The starting design is an antibody Fv modelled against a bacterial DUF4258 domain-containing protein. Its VH loops rest largely against the target's helices, while its VL loops reach across neighbouring strands. All structures and binding outcomes here are computed predictions, and none has been measured.

Target sequence: MLKIAWIHSCVRKSKYYFSKHADQERQNDELIFEEVEEALLSARIIEHYKDTGRGESCLTVGFTNSGKPIHMVCGKRGSWLAVVTVYIPRPPKFKTIYERGKK

Starting design: VH: EVQLVQSGAEVKKPGESLKISCKGSGYTFSHSSIAWVRQMPGKGLEWMGMIRISTSIIRYSPSFQGQVTISADKSITTAYLQWSSLKASDTAMYYCARANPNTKYMLDYWGQGTLVTVSS VL: DIVMTQTPLSSPVTLGQPASISCRSSQSVEPPPYNIFLSWLQQRPGQPPRLLIYKASNRASGVPDRFSGSGAGTDFTLKISRVEAEDVGVYYCMQTLGGLFTFGGGTKVEIK

Computed backbone of the complex, before any changes:
Amino acid sequence: MLKIAWIHSCVRKSKYYFSKHADQERQNDELIFEEVEEALLSARIIEHYKDTGRGESCLTVGFTNSGKPIHMVCGKRGSWLAVVTVYIPRPPKFKTIYERGKK
Amino acid sequence: EVQLVQSGAEVKKPGESLKISCKGSGYTFSHSSIAWVRQMPGKGLEWMGMIRISTSIIRYSPSFQGQVTISADKSITTAYLQWSSLKASDTAMYYCARANPNTKYMLDYWGQGTLVTVSS
Amino acid sequence: DIVMTQTPLSSPVTLGQPASISCRSSQSVEPPPYNIFLSWLQQRPGQPPRLLIYKASNRASGVPDRFSGSGAGTDFTLKISRVEAEDVGVYYCMQTLGGLFTFGGGTKVEIK
């Protein structure tokens, strides 16, 4: 099971990468690399996902230094942290930044 | 436009301290990284380290760990490279370079260089 | 440390002829295919370095199309299709994997 301390270590050592999808999502939301790093370094894990053939992953929530909440799906790919998805949590999919909505 | 302007040339004696600067303008300084690169006379480029401005995370090259201090002051959009005690072997050109905020670790803009001469 | 080995050290070229510069890394600099952590820099005499190519093959803004980069994994090439007088200088490959940068030793391109 992924641990937040490992995610933080990967970010500090720059041992991470964005998937093509996450890189496009980041750019669509006008989030630069350092904003995602800010969020990862303040993040907590809110959901864990089992390995389905690509390695285990988790959903994290963190904040940019300006206070913007973002969700990041983080996976372990070998010894690397993969940022698989980046998005701003929005209703109705998420009721709060920590909690999924019903619709 | 994006500019990195470095402090002027320095002539120093061994054992003296020195702090050189790299001022960024034309972009959001606090969301970038600044790398420092040494070029000894007639030699190639050597990466010294980098500061990630928004998080204050600093990574040094193993060769420069403990030899220099990298820092920044966000309020005046300036990064620094500092020696506590210069050696003659520190004689070199020193460049700063910006990491592009949208393409990880692409050093897209470079300062003009600061020549540091250390001699008795 | 990832060691970057450039060849040749010096490339004297007749004006208008091609030049080819090789860069080899001691380990892969593309952990996923999308993220290639390899750049090429040009340093003209007396000037700071200038970014030419990023992600192995993408030309930086303002770089003429006679410059092209290729390669993957550990083996990369910079080509100049027709060398011009303004292309004289030293060319460096640079890897940025893991935020620990290393440069190749440089290749001096000069007109013979």

Numbering is sequential along each chain. Binder residues are marked VH or VL, and unmarked residues are the target's.

VH S32, VH S33 and VH S54 hydrogen-bond to E34, and VH R52 forms a salt bridge with E37. CDR-H3 lies against Y16, I32 and F33, while CDR-L1 meets Y17, F18, K20, D23 and W80. Each candidate is compared with the parent sequence, the best design up to that point.

## Candidate 1

What does VH S32K do?

Predicted binding is far weaker. In the parent sequence, this CDR-H1 serine bonds to E34 through its backbone. Lysine might seem a natural partner for glutamate, but its length may not suit this spot. The candidate has no reliable pose in which to check that.

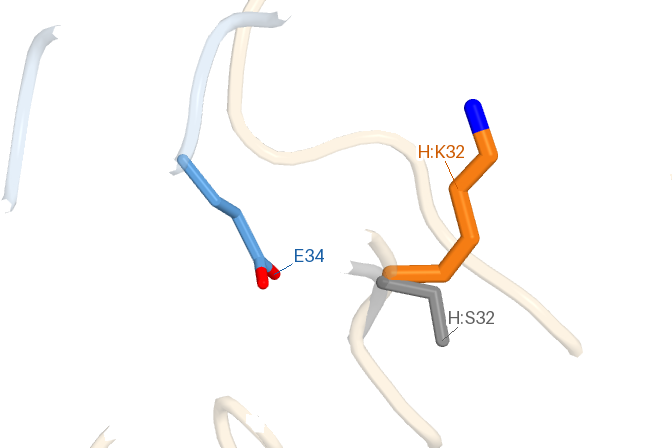
VH S32K is overlaid on the parent pose near E34, with the old side chain gray, the new one orange and target residues blue. Each close-up shows one of several predicted models, with close polar atoms joined by dashes; the text goes by what most predictions agree on, which may be fewer bonds.

## Candidate 2

How does VH R59W/N100F with VL P32W fare?

It comes out behind in the prediction. VH R59 normally bonds to the K13 backbone, VH N100 grazes F33, and VL P32 rests on Y17. The aromatic replacements may crowd these sites, but their placement is uncertain and none can be blamed individually.

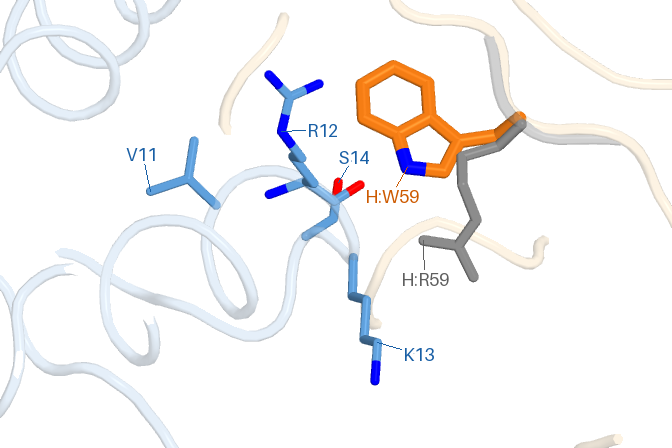
VH R59W is overlaid on the parent pose beside V11, R12, K13 and S14.

## Candidate 3

What follows from VH S33D with VL P32G/Y34R?

The modelled interface deteriorates sharply, leaving no dependable pose. Aspartate puts a negative charge where serine bonds to E34, so repulsion is plausible. The VL substitutions also remove the proline against Y17 and the tyrosine against K20 and D23, so the cause may be shared.

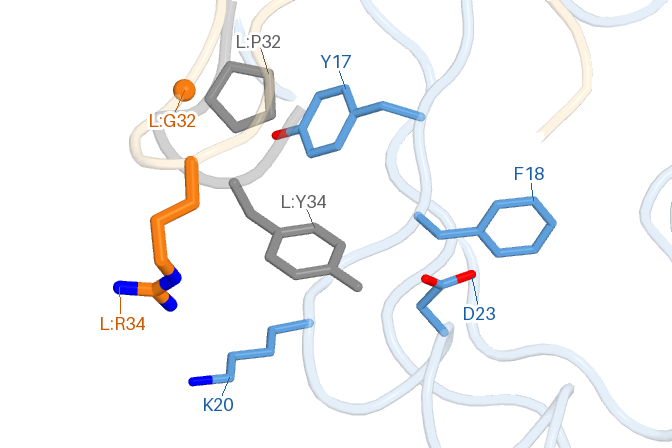
VL P32G/Y34R is overlaid on the parent pose near Y17, F18, K20 and D23.

## Candidate 4

And VH S33H on its own?

This falls far behind in the prediction. The serine holds E34 through both its backbone and its hydroxyl. No trustworthy pose emerges, but a histidine ring is probably too bulky to reproduce that close arrangement.

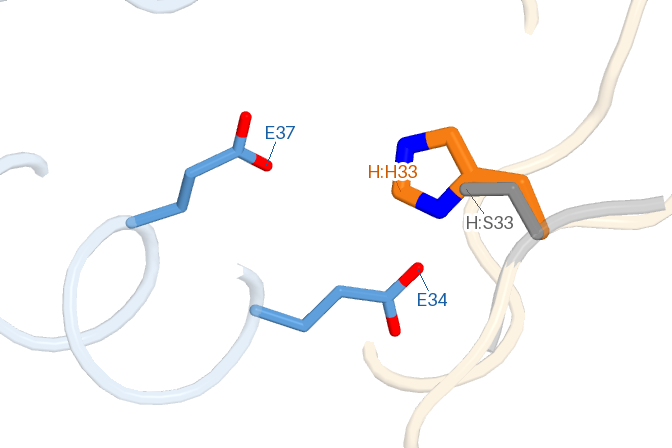
VH S33H is overlaid on the parent pose beside E34 and E37.

## Candidate 5

How does VH K104Y affect CDR-H3?

Predicted binding becomes much weaker. The lysine lies along Y16 and F33 and hydrogen-bonds to the Y16 backbone. A rigid ring may be unable to do both jobs of that flexible, amine-tipped chain, though the tyrosine's own contacts are uncertain.

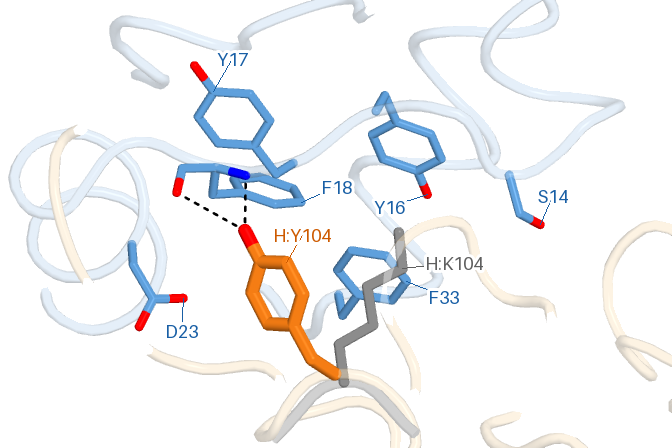
VH K104Y is shown with S14, Y16, Y17, F18, D23 and F33.

## Candidate 6

What does VL G98A change?

The modelled interface improves greatly, and this becomes the parent sequence. The CDR-L3 glycine only brushes K13, S14 and W80, and alanine adds just a light touch on K15. These contacts hardly explain so large a gain. The methyl group may steady the loop or fill a small gap.

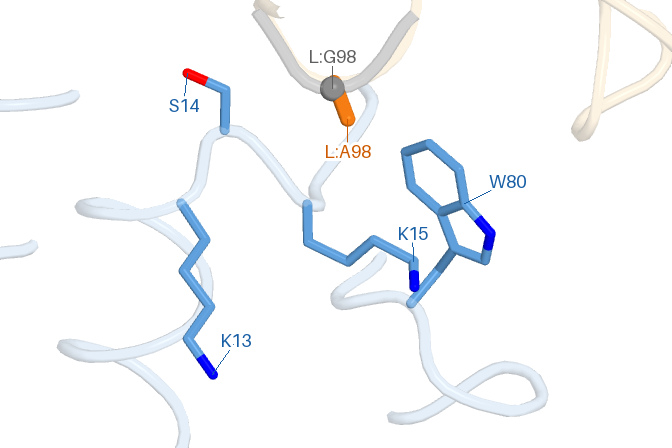
VL G98A is shown with K13, S14, K15 and W80.

## Candidate 7

Where does VH I57D/N100Y/N102F land?

It lands far behind in the prediction, without a reliable pose. In the parent sequence, VH I57 leans on R12, VH N100 skims F33, and the VH N102 backbone bonds to R26. Lost hydrophobic packing or added bulk in CDR-H3 could be responsible, but the effects cannot be separated.

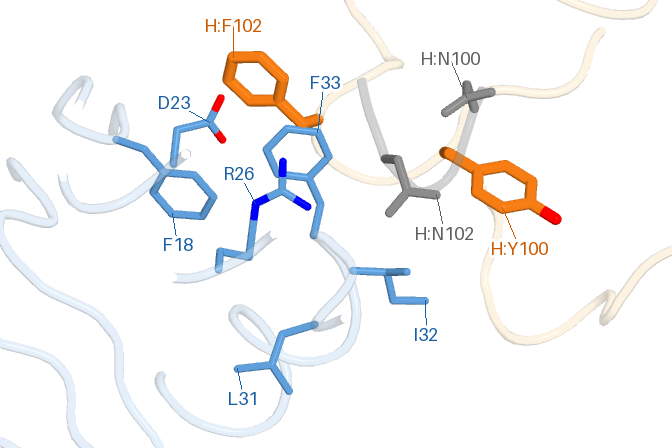
VH N100Y/N102F is overlaid on the parent pose near R26, L31, I32 and F33.

## Candidate 8

What happens with VL Y34K?

Predicted binding is weaker. Tyrosine sits against K20 and D23 and hydrogen-bonds to D23, whereas lysine finds no lasting contact. The bond from neighbouring VL N35 to the F18 backbone also disappears. A charge complementary to D23 seems a poor replacement for the ring and its hydroxyl.

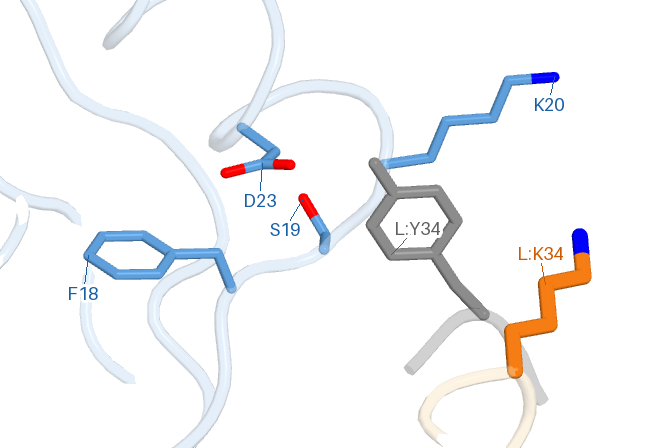
VL Y34K is shown with F18, S19, K20 and D23.

## Candidate 9

How does VH Y105V with VL P32Y/Y34E compare?

The modelled interface deteriorates severely. Valine lacks the hydroxyl with which VH Y105 bonds to S14, VL P32Y adds bulk by Y17, and VL Y34E brings a like charge toward D23. Any of these might contribute, and the new pose is too uncertain to say which.

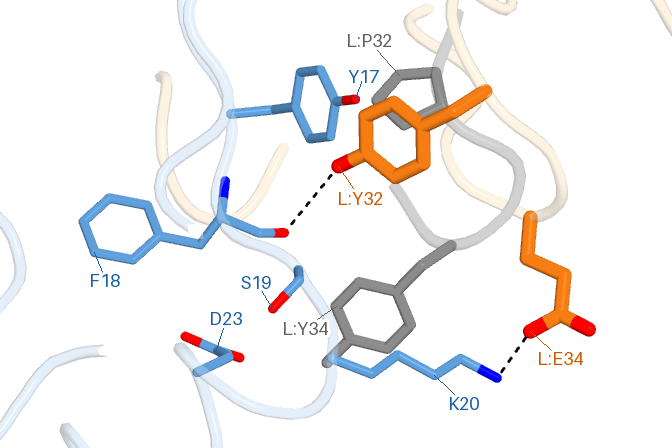
VL P32Y/Y34E is shown with Y17, F18, S19, K20 and D23.

## Candidate 10

What is the effect of VL P32D?

Predicted binding is stronger, and the substitution joins VL G98A in the parent sequence. Aspartate rests on Y17 as proline does, and adjacent VL P31 now reaches Y17 too. With no new salt bridge in view, the benefit may come from a small adjustment of the loop.

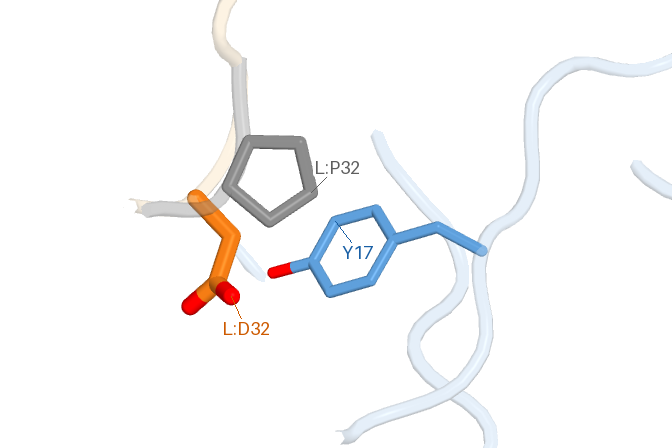
VL P32D is shown beside Y17.

## Candidate 11

What about VH T103V?

The prediction is essentially unchanged, so the parent sequence stays. Threonine and valine have similar shapes and both merely graze F33, which suggests that the hydroxyl matters little here.

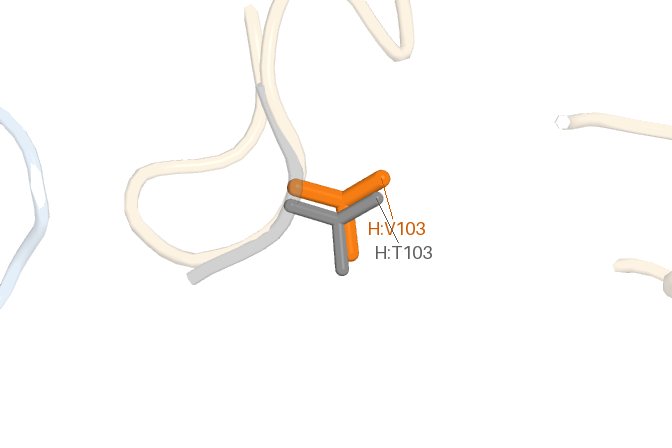
VH T103V is shown with no target residue near enough to draw.

## Candidate 12

How does the interface respond to VL N35F?

It deteriorates in the model. Asparagine lies against Y17 and bonds to the F18 backbone, while phenylalanine contacts F18 without that bond. Backbone bonds from VH S33 to E34 and from VH S54 to N65 also go, hinting at a wider shift in how the antibody sits.

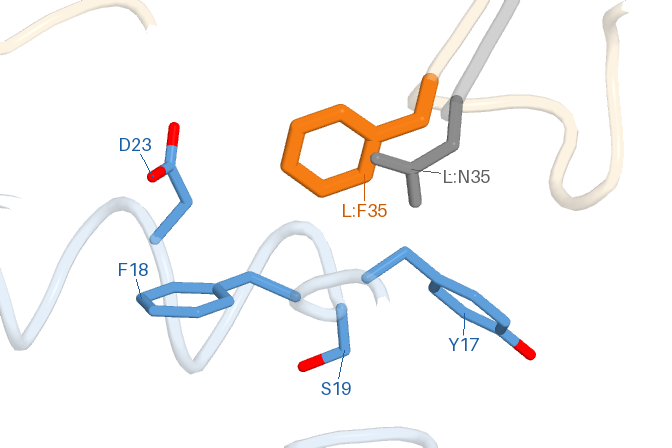
VL N35F is shown with Y17, F18, S19 and D23.

## Candidate 13

What does VH S32K do in the current parent sequence?

Predicted binding is again far weaker. Serine here only brushes E34, and lysine makes no consistent contact. Although VH P101 gains packing on F33, VH S33 loses its bonds to E34 and VH S54 its bond to E38. The long side chain appears to unsettle its neighbours' hold on this acidic patch.

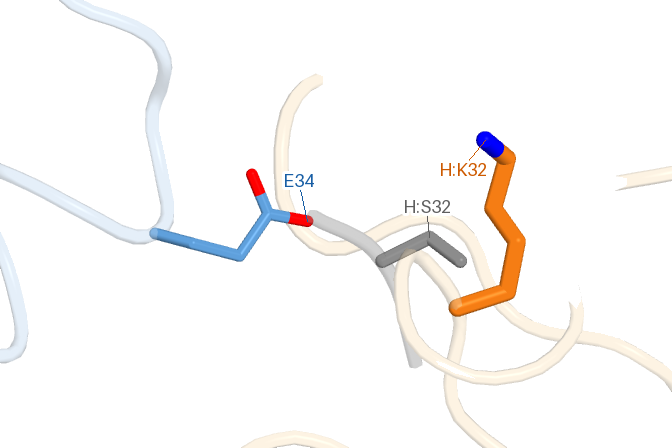
VH S32K is shown beside E34.

## Candidate 14

Where does VL N35Y place?

It comes out behind in the prediction. Tyrosine lies against both Y17 and F18 but gives up the hydrogen bond to the F18 backbone. As with phenylalanine, aromatic packing apparently fails to repay that loss.

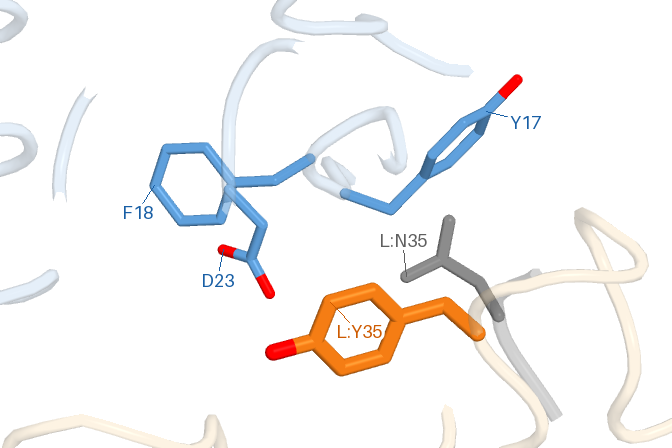
VL N35Y is shown with Y17, F18 and D23.

## Candidate 15

What comes of VH A99T/T103V with VL P31I?

The combination comes out ahead in the prediction and is carried forward whole. Isoleucine keeps proline's contacts with Y17 and W80, aromatic surfaces that suit a hydrophobic side chain. VH T99, like the alanine it replaces, has no persistent target contact, and VH V103 still just skims F33.

Elsewhere, VH K104 gains a hydrogen bond to Y16, while the VH S33 backbone bond to E34, the VH R52 bond to S14 and the packing of VH Y105 on S14 are lost. This mixed exchange does not clearly explain the gain or single out one substitution.

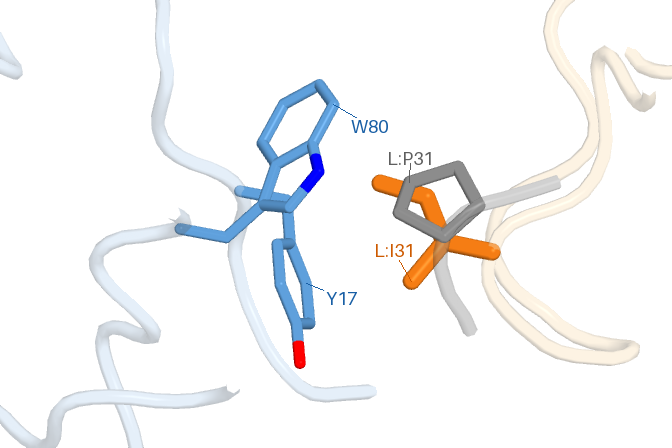
VL P31I is shown with Y17 and W80.

## Candidate 16

How does VH S54N/N102S with VL I31H turn out?

Predicted binding is weaker. VH N54 trades serine's bond to E34 for bonds to E38 and N65. VH S102 keeps the backbone bond to R26 but loses the side-chain one, and VL H31 still meets Y17 and W80.

VH R52 regains its bond to S14 and VL F37 reaches Y17, but VH K104 loses its bond to Y16. The lost bonds may outweigh the new contacts, although no substitution is tested alone.

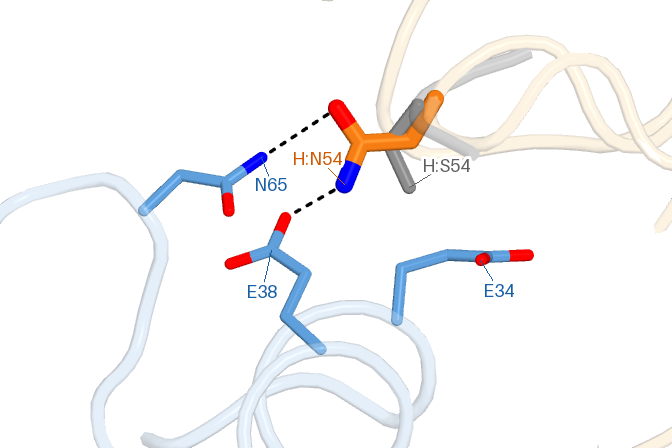
VH S54N is shown with E34, E38 and N65.

## The resulting design

Candidate 15 ranks highest, with far stronger predicted binding than the starting design. It carries VH A99T/T103V and VL P31I/P32D/G98A.

Final design: VH: EVQLVQSGAEVKKPGESLKISCKGSGYTFSHSSIAWVRQMPGKGLEWMGMIRISTSIIRYSPSFQGQVTISADKSITTAYLQWSSLKASDTAMYYCARTNPNVKYMLDYWGQGTLVTVSS VL: DIVMTQTPLSSPVTLGQPASISCRSSQSVEIDPYNIFLSWLQQRPGQPPRLLIYKASNRASGVPDRFSGSGAGTDFTLKISRVEAEDVGVYYCMQTLAGLFTFGGGTKVEIK

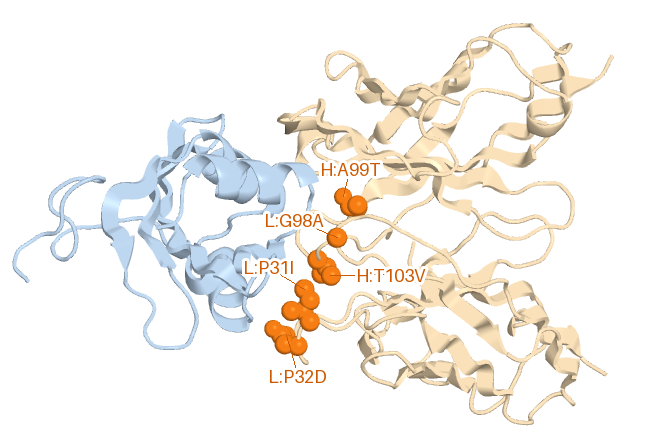
The whole final complex shows the target in pale blue, the binder in pale orange and side chains that differ from the start as orange spheres.

In VH, the predictions favor small serines at positions 32 and 33 beside E34 and, less certainly, at 54. They also favor VH K104, whose flexible chain lies against Y16, F18 and F33 while bonding to Y16. The modelled interface further rests on VH R52 pairing with E37, VH P101 against I32, and hydrogen bonds from VH R59, VH N102 and VH Y105 to K13, R26 and S14, respectively. None of these last positions is varied alone.

In VL, the predictions favor tyrosine at 34 for packing and bonding to D23, asparagine at 35 for the F18 backbone, alanine at 98 beside W80, and aspartate over proline at 32 beside Y17. Hydrophobic VL I31 and VL L97 also cover W80.

The changes to avoid, by these predictions, are bulky side chains at VH 32 or 33, aromatic rings in place of the hydrogen-bonding VH K104 or VL N35, and lysines introduced merely because an acidic target residue is nearby.